# Reading a nanobody interface with ribonuclease VapC

The starting design is a 119-residue nanobody that sits against a largely helical surface of ribonuclease VapC from Actinomycetes.

Target sequence: MTLIVDANVLVAVMNRKDKRHSEMQALLSARTDDFVVTPYVVAEVTYLLQKYAGAQAEIQFMEAVRDGVFREEFHPDDATRIIELMKQFASFPLGAADASVIAVAERLHVSDIATADQHFRAVRTAGLDYINVIP

Starting nanobody: EVQLVESGGGLVQPGGSLRLSCAASGFRFGMNDMSWVRQAPGKGLEWIGRITFLGDTDYNPSLQSLVTISRDNSKNTLYLQMNSLRAEDTATYYCARNDVEEPLIFDYWGQGTTVTVSS

This is the structural model for those sequences.
Amino acid sequence: MTLIVDANVLVAVMNRKDKRHSEMQALLSARTDDFVVTPYVVAEVTYLLQKYAGAQAEIQFMEAVRDGVFREEFHPDDATRIIELMKQFASFPLGAADASVIAVAERLHVSDIATADQHFRAVRTAGLDYINVIP
Amino acid sequence: EVQLVESGGGLVQPGGSLRLSCAASGFRFGMNDMSWVRQAPGKGLEWIGRITFLGDTDYNPSLQSLVTISRDNSKNTLYLQMNSLRAEDTATYYCARNDVEEPLIFDYWGQGTTVTVSS
């Protein structure tokens, strides 16, 4: 099974001082899925961790990516779908990192997305039967 | 199902060193804190130390100069390095998973590996 993981969950789980840290660690530790992240999410997470948690947390995150705790999923054609989604949801707006989560979910036929961002619940897409927002 | 399998025990001379391994499966090893615990013959359980899923360590103060805990998340393996071993370090050594919500509780244990320190 596969779980697409959004940046806000990753930042919380990698920063021990985040008020949702224990909740997000418990969320992910209970799953046996393959955890998938996009390069856009990785870039956003590294920026936020350096800014709010420090360089050590940023390094620990990249070590987790290197070690396969989070599998980075990339396809050059994703940019086309990301652009389409950003245009379709321009009124949110839907940022590129969030759009990448949806685009990869569609391409991999994955319905489960781990995010603390409630606006994902409002996203409807023809590329998936449904999106199951976790938690 | 969760499985923790310790290895690397055996007979070692006083003053020697030994590295124990724990192979983990059936759970998300990279998201869980892990501990080492030992039990000498006829004695109670003694906590050795913990390593968080982020790699930070916390040790029993009486043992901290003698042991080092490490992990390799790419191999789902926990390690215990022990140095300057003494007869009183003879024990069965257990790998244990810390509960996420109550970190002082161990929710899964291995079968243990026996270390004998003898001349």

Numbering runs sequentially along each chain and follows no antibody scheme. In the binder's CDR1, R28 lies against target S29 and F35, while M31 rests on target L28, S29 and F70. In CDR2, F53 meets target V13, H21 and Q25, and L54 meets target M14 and Q60. V100 in CDR3 touches target Q25 and A26, and framework S74 touches target D67.

All structures, and all judgments of whether binding rises, falls or holds, are computed rather than measured. Each variant is compared with the working design, the best so far.

## G30->V and V100->N

Q: After G30->V and V100->N, does the nanobody bind VapC more or less avidly?

A: Far less avidly, the prediction suggests. Binder G30 in CDR1 only grazes target V69, while V100 leans on target Q25 and A26. The variant has no reliable pose. Valine might restrict CDR1, or asparagine might spoil a nonpolar contact, but their effects cannot be separated. Neither is kept.

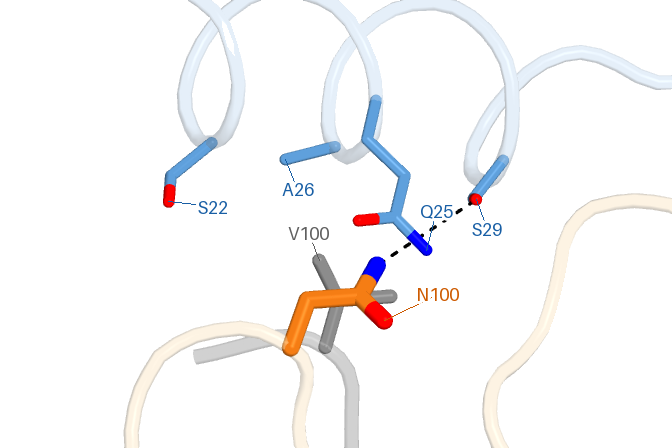
V100->N is shown near target S22, Q25, A26 and S29, with the old side chain gray, the new one orange and target residues blue. The close-ups each come from a single predicted structure, whose polar contacts are dashed; only those that persist from model to model count as bonds in the text.

## M31->Y

Q: In the computational model, does M31->Y tighten or loosen the complex?

A: It loosens the modelled complex greatly. Binder M31 fits against target L28, S29 and F70, and its backbone hydrogen-bonds to target Q25. With tyrosine, the nanobody cannot be placed convincingly. A rigid, hydroxyl-tipped ring may suit this mostly hydrophobic patch poorly. M31 stays.

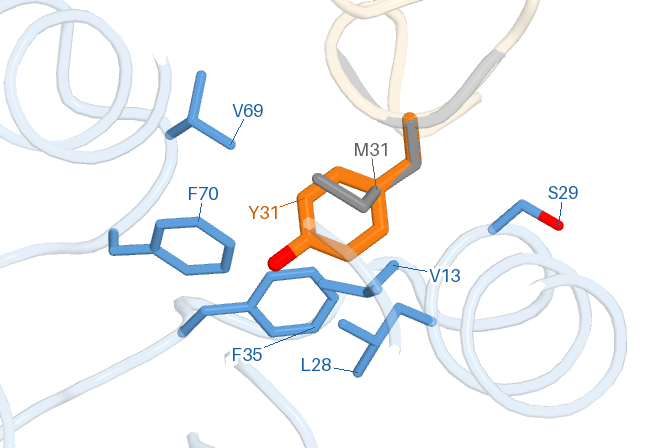
M31->Y is laid onto the earlier design's pose, near target L28, S29, F35 and F70.

## L54->Q

Q: Does the L54->Q variant gain or lose affinity for the target?

A: Neither; predicted affinity is about the same. Leucine's packing against target M14 gives way to a hydrogen bond with that residue's backbone. Glutamine also lies against target R16 and Q60 and retains the backbone hydrogen bond to Q60, while binder N32 gains contact with target S29. The exchange seems even, and the working design keeps L54.

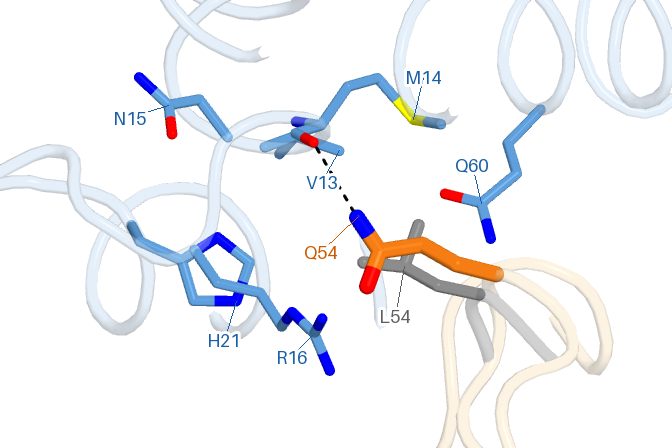
L54->Q is shown among target M14, R16, H21 and Q60.

## R28->N

Q: In your view, does R28->N make the binder stick better?

A: Yes, it improves predicted binding. Arginine touches target S29 and F35 and hydrogen-bonds to the backbone of target T32 and D33. Asparagine retains only the F35 contact, but the binder's own D33 gains a hydrogen bond to target Q25. The shorter side chain may let CDR1 settle more favorably. N28 enters the working design.

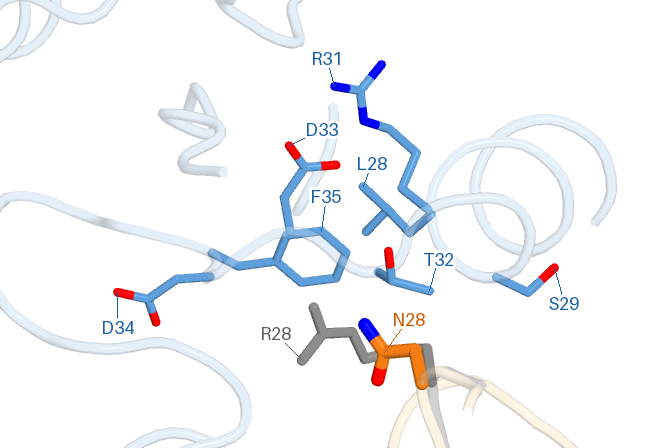
R28->N is shown beside target S29, T32, D33 and F35.

## N28->Y and V100->R

Q: Do N28->Y and V100->R together weaken or strengthen binding?

A: They weaken predicted binding sharply. Binder N28 rests on target F35 and binder V100 on target Q25 and A26, but the variant yields no trustworthy arrangement. Both replacements are bulkier, so crowding is plausible, though neither can be blamed alone. Both are dropped.

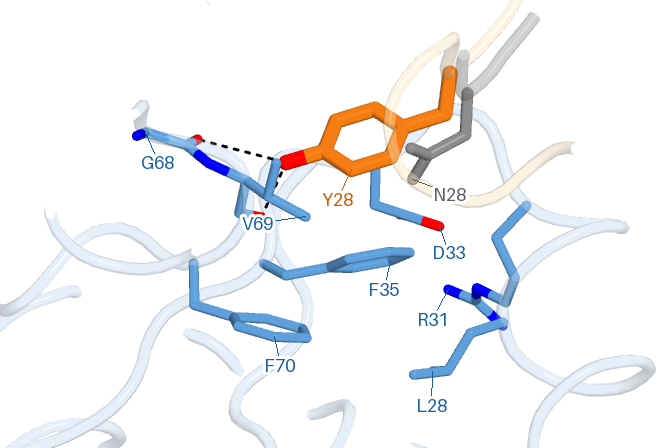
N28->Y is shown near target L28, R31, F35 and F70.

## M31->F

Q: Does M31->F disrupt the binder's association with the target?

A: Yes, predicted association is weaker. Phenylalanine retains methionine's contacts and adds target V13, F35 and V69. Elsewhere, however, binder D56 loses a hydrogen bond to target Q60. Accommodating the ring may shift the nanobody at a cost that the extra packing cannot repay. M31 remains.

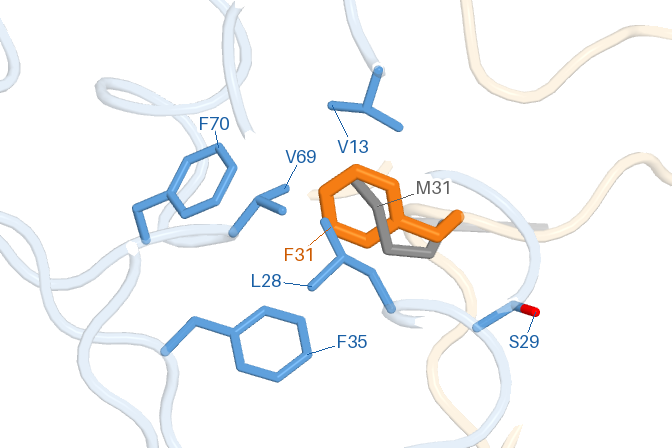
M31->F is shown among target V13, L28, F35, V69 and F70.

## T52->D

Q: After T52->D, does the nanobody bind more or less avidly?

A: More avidly, according to the prediction. Binder T52 in CDR2 hardly reaches target R16, whereas aspartate forms a salt bridge with it. Placing a negative carboxylate beside this positively charged loop residue probably explains the gain. D52 joins N28 in the working design.

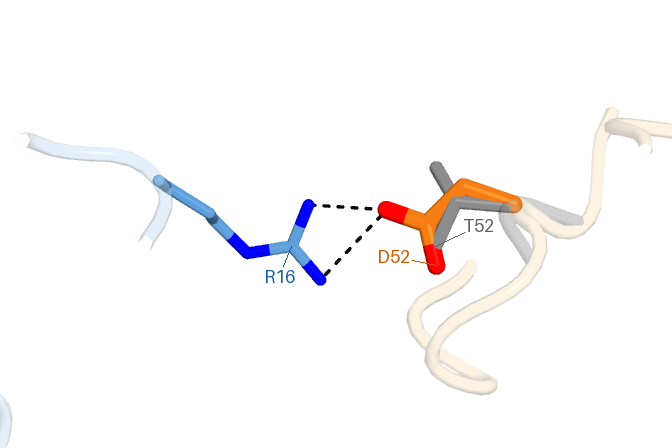
T52->D is shown beside target R16.

## M31->L

Q: In the model, does M31->L tighten or loosen the complex?

A: It loosens the modelled complex. Leucine preserves methionine's contacts and adds target F35 and V69. Hydrogen bonds disappear between binder N28 and the target R31 backbone, and between binder D56 and target Q60. A close approach of like charges, binder D72 and target D67, also goes, apparently without compensating. Leucine's branching may alter how the binder sits, and it is not adopted.

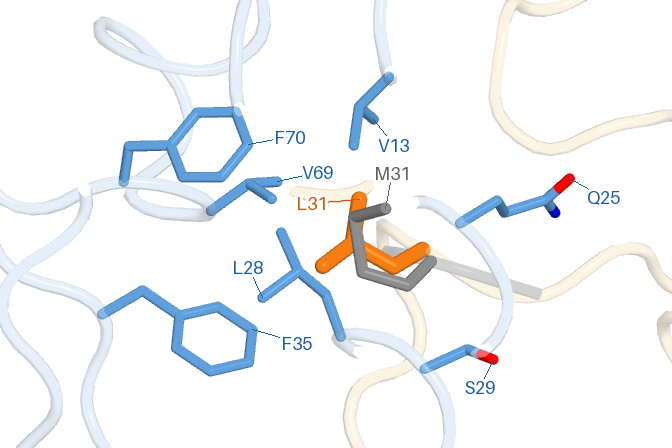
M31->L is shown among target Q25, L28, F35, V69 and F70.

## N28->W and F53->H

Q: Does the variant with N28->W and F53->H gain or lose affinity?

A: It loses a great deal of predicted affinity. Binder N28 touches target F35 and hydrogen-bonds to the target R31 backbone, while binder F53 covers target V13, H21 and Q25. No dependable pose emerges after substitution. Tryptophan could be too large, histidine too polar, or both. The working design is unchanged.

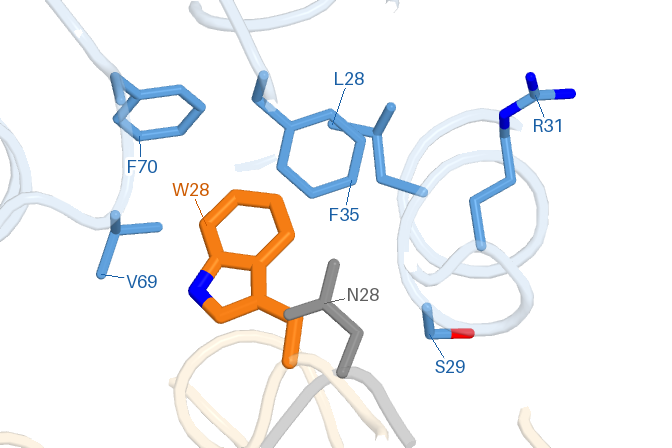
N28->W is shown near target S29, R31, F35 and F70.

## D33->L

Q: Would you expect D33->L to make the binder stick better?

A: No, predicted binding is far worse. Binder D33 in CDR1 hydrogen-bonds to target Q25, whereas leucine finds no lasting partner. The hydrogen bonds from binder N28 to target R31 and binder D56 to target Q60 also vanish, although binder M31 gains contact with target F35 and V69. Aspartate may help position the wider interface, and it stays.

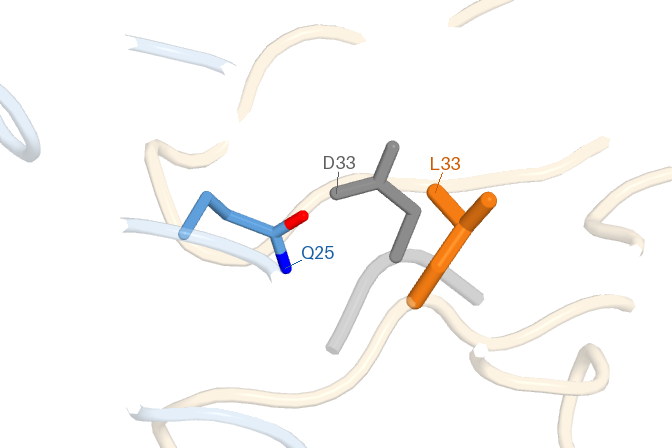
Binder D33->L is shown beside target Q25.

## D33->T and D56->E

Q: Do D33->T and D56->E weaken or strengthen binding?

A: They weaken computed binding. Threonine loses aspartate's hydrogen bond to target Q25. In CDR2, glutamate retains D56's salt bridge with target R16, but gives up the packing against it and the hydrogen bond to target Q60. Preserving charge does not preserve geometry here, though either substitution could cause the decline. Neither is carried forward.

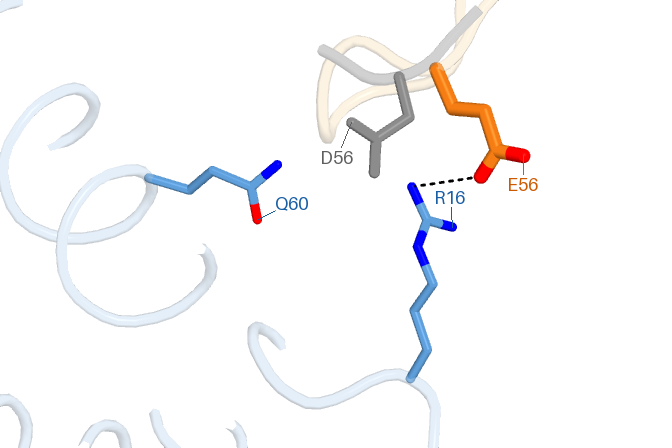
D56->E is shown with target R16 and Q60.

## N32->H and L104->E

Q: Do N32->H and L104->E disrupt association with the target?

A: No, they promote predicted association. Binder N32 in CDR1 only brushes target Q25 and S29, whereas histidine rests on S29 and hydrogen-bonds to its backbone. Binder position 104 in CDR3 makes no persistent target contact before or after, and binder N28 loses its hydrogen bond to target R31. Histidine offers the visible explanation, but an indirect effect of glutamate remains possible. Both enter the working design.

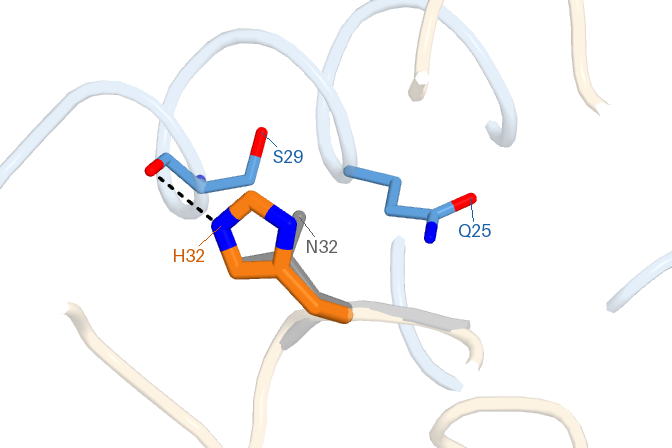
N32->H is shown beside target Q25 and S29.

## M31->L alongside H32 and E104

Q: After M31->L in this working design, does the nanobody bind more or less avidly?

A: Far less avidly, the model suggests. Binder M31 now lies against target L28, S29 and F35, with its backbone hydrogen-bonded to target Q25. Leucine keeps all of this and adds target V69, while binder N28 regains its bond to target R31. These contacts do not explain the loss. M31 is retained.

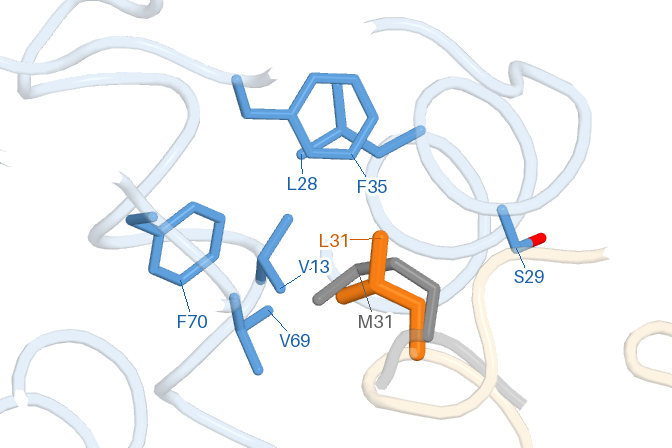
M31->L is shown near target L28, S29, F35 and V69.

## M31->Y alongside H32 and E104

Q: In the model, does M31->Y now tighten or loosen the complex?

A: It loosens the modelled complex greatly. Methionine's fit against target L28, S29 and F35 gives way to a variant with no credible placement. The substitutions adopted since the earlier tyrosine variant apparently do not help accommodate the ring. M31 stays.

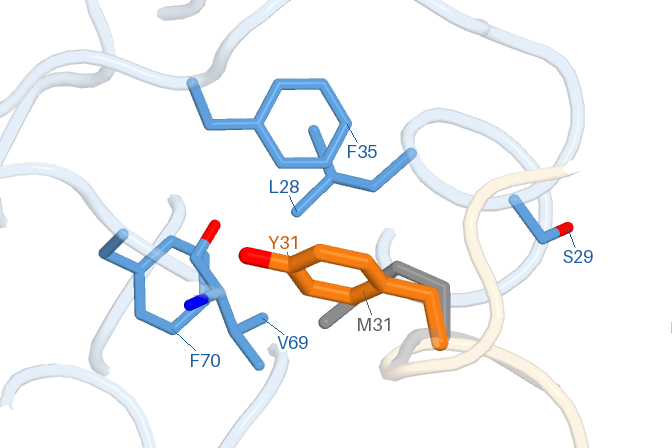
M31->Y is overlaid on the earlier design's pose, beside target L28, S29, F35, V69 and F70.

## D56->H

Q: Does the D56->H variant gain or lose affinity?

A: It loses predicted affinity. Histidine still lies against target R16, but a hydrogen bond replaces the salt bridge, and the bond to target Q60 disappears. Binder N28 gains contact with target T32 and hydrogen bonds to the backbone of target R31 and D33. These apparently cannot make up for the missing carboxylate, so D56 remains.

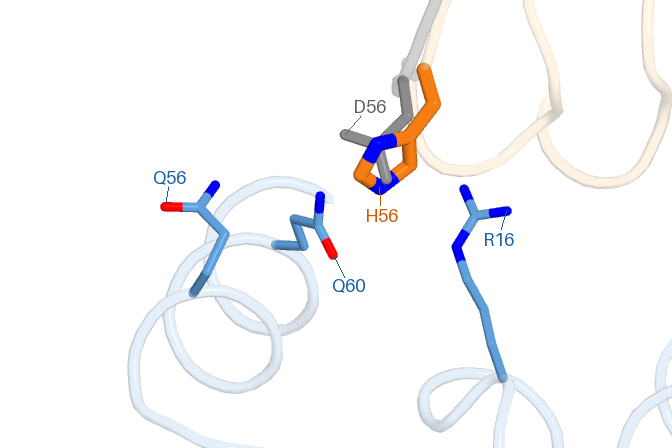
Binder D56->H is shown with target R16, Q56 and Q60.

## The final design and what VapC wants

The best design overall carries R28->N, N32->H, T52->D and L104->E. It is predicted to bind far better than the starting design, with moderate confidence in the modelled interface.

Final nanobody: EVQLVESGGGLVQPGGSLRLSCAASGFNFGMHDMSWVRQAPGKGLEWIGRIDFLGDTDYNPSLQSLVTISRDNSKNTLYLQMNSLRAEDTATYYCARNDVEEPEIFDYWGQGTTVTVSS

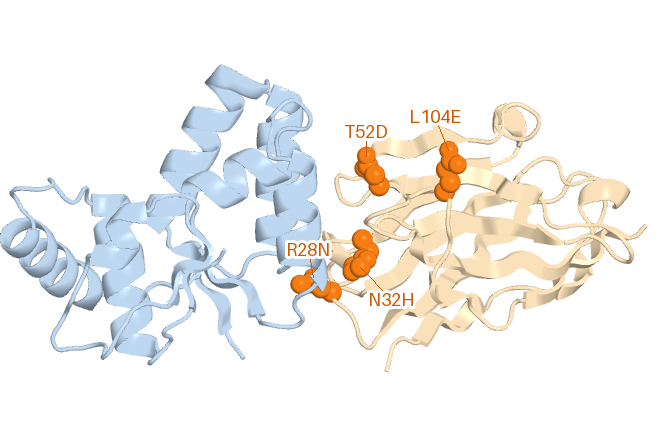
The final complex shows the target in pale blue and the binder in pale orange, with side chains that differ from the start as orange spheres.

The predictions favor flexible, unbranched methionine at binder position 31, against target L28, S29 and F35. Around it, they favor asparagine over arginine at binder 28 and aspartate at binder 33 to hydrogen-bond with target Q25. Binder H32 engages target S29, though its benefit is seen only together with E104.

In CDR2, they favor short acidic side chains at 52 and 56, both paired with target R16. Binder 54 accepts leucine or glutamine. Binder F53 and V100 supply nonpolar packing that seems worth preserving, although neither is changed alone.

The predictions argue against leucine, phenylalanine or tyrosine at binder 31, against removing the carboxylates at 33 and 56, and, more tentatively, against large aromatics at 28. Added contacts alone are a poor guide to predicted binding, so each substitution is best judged by how the whole interface responds.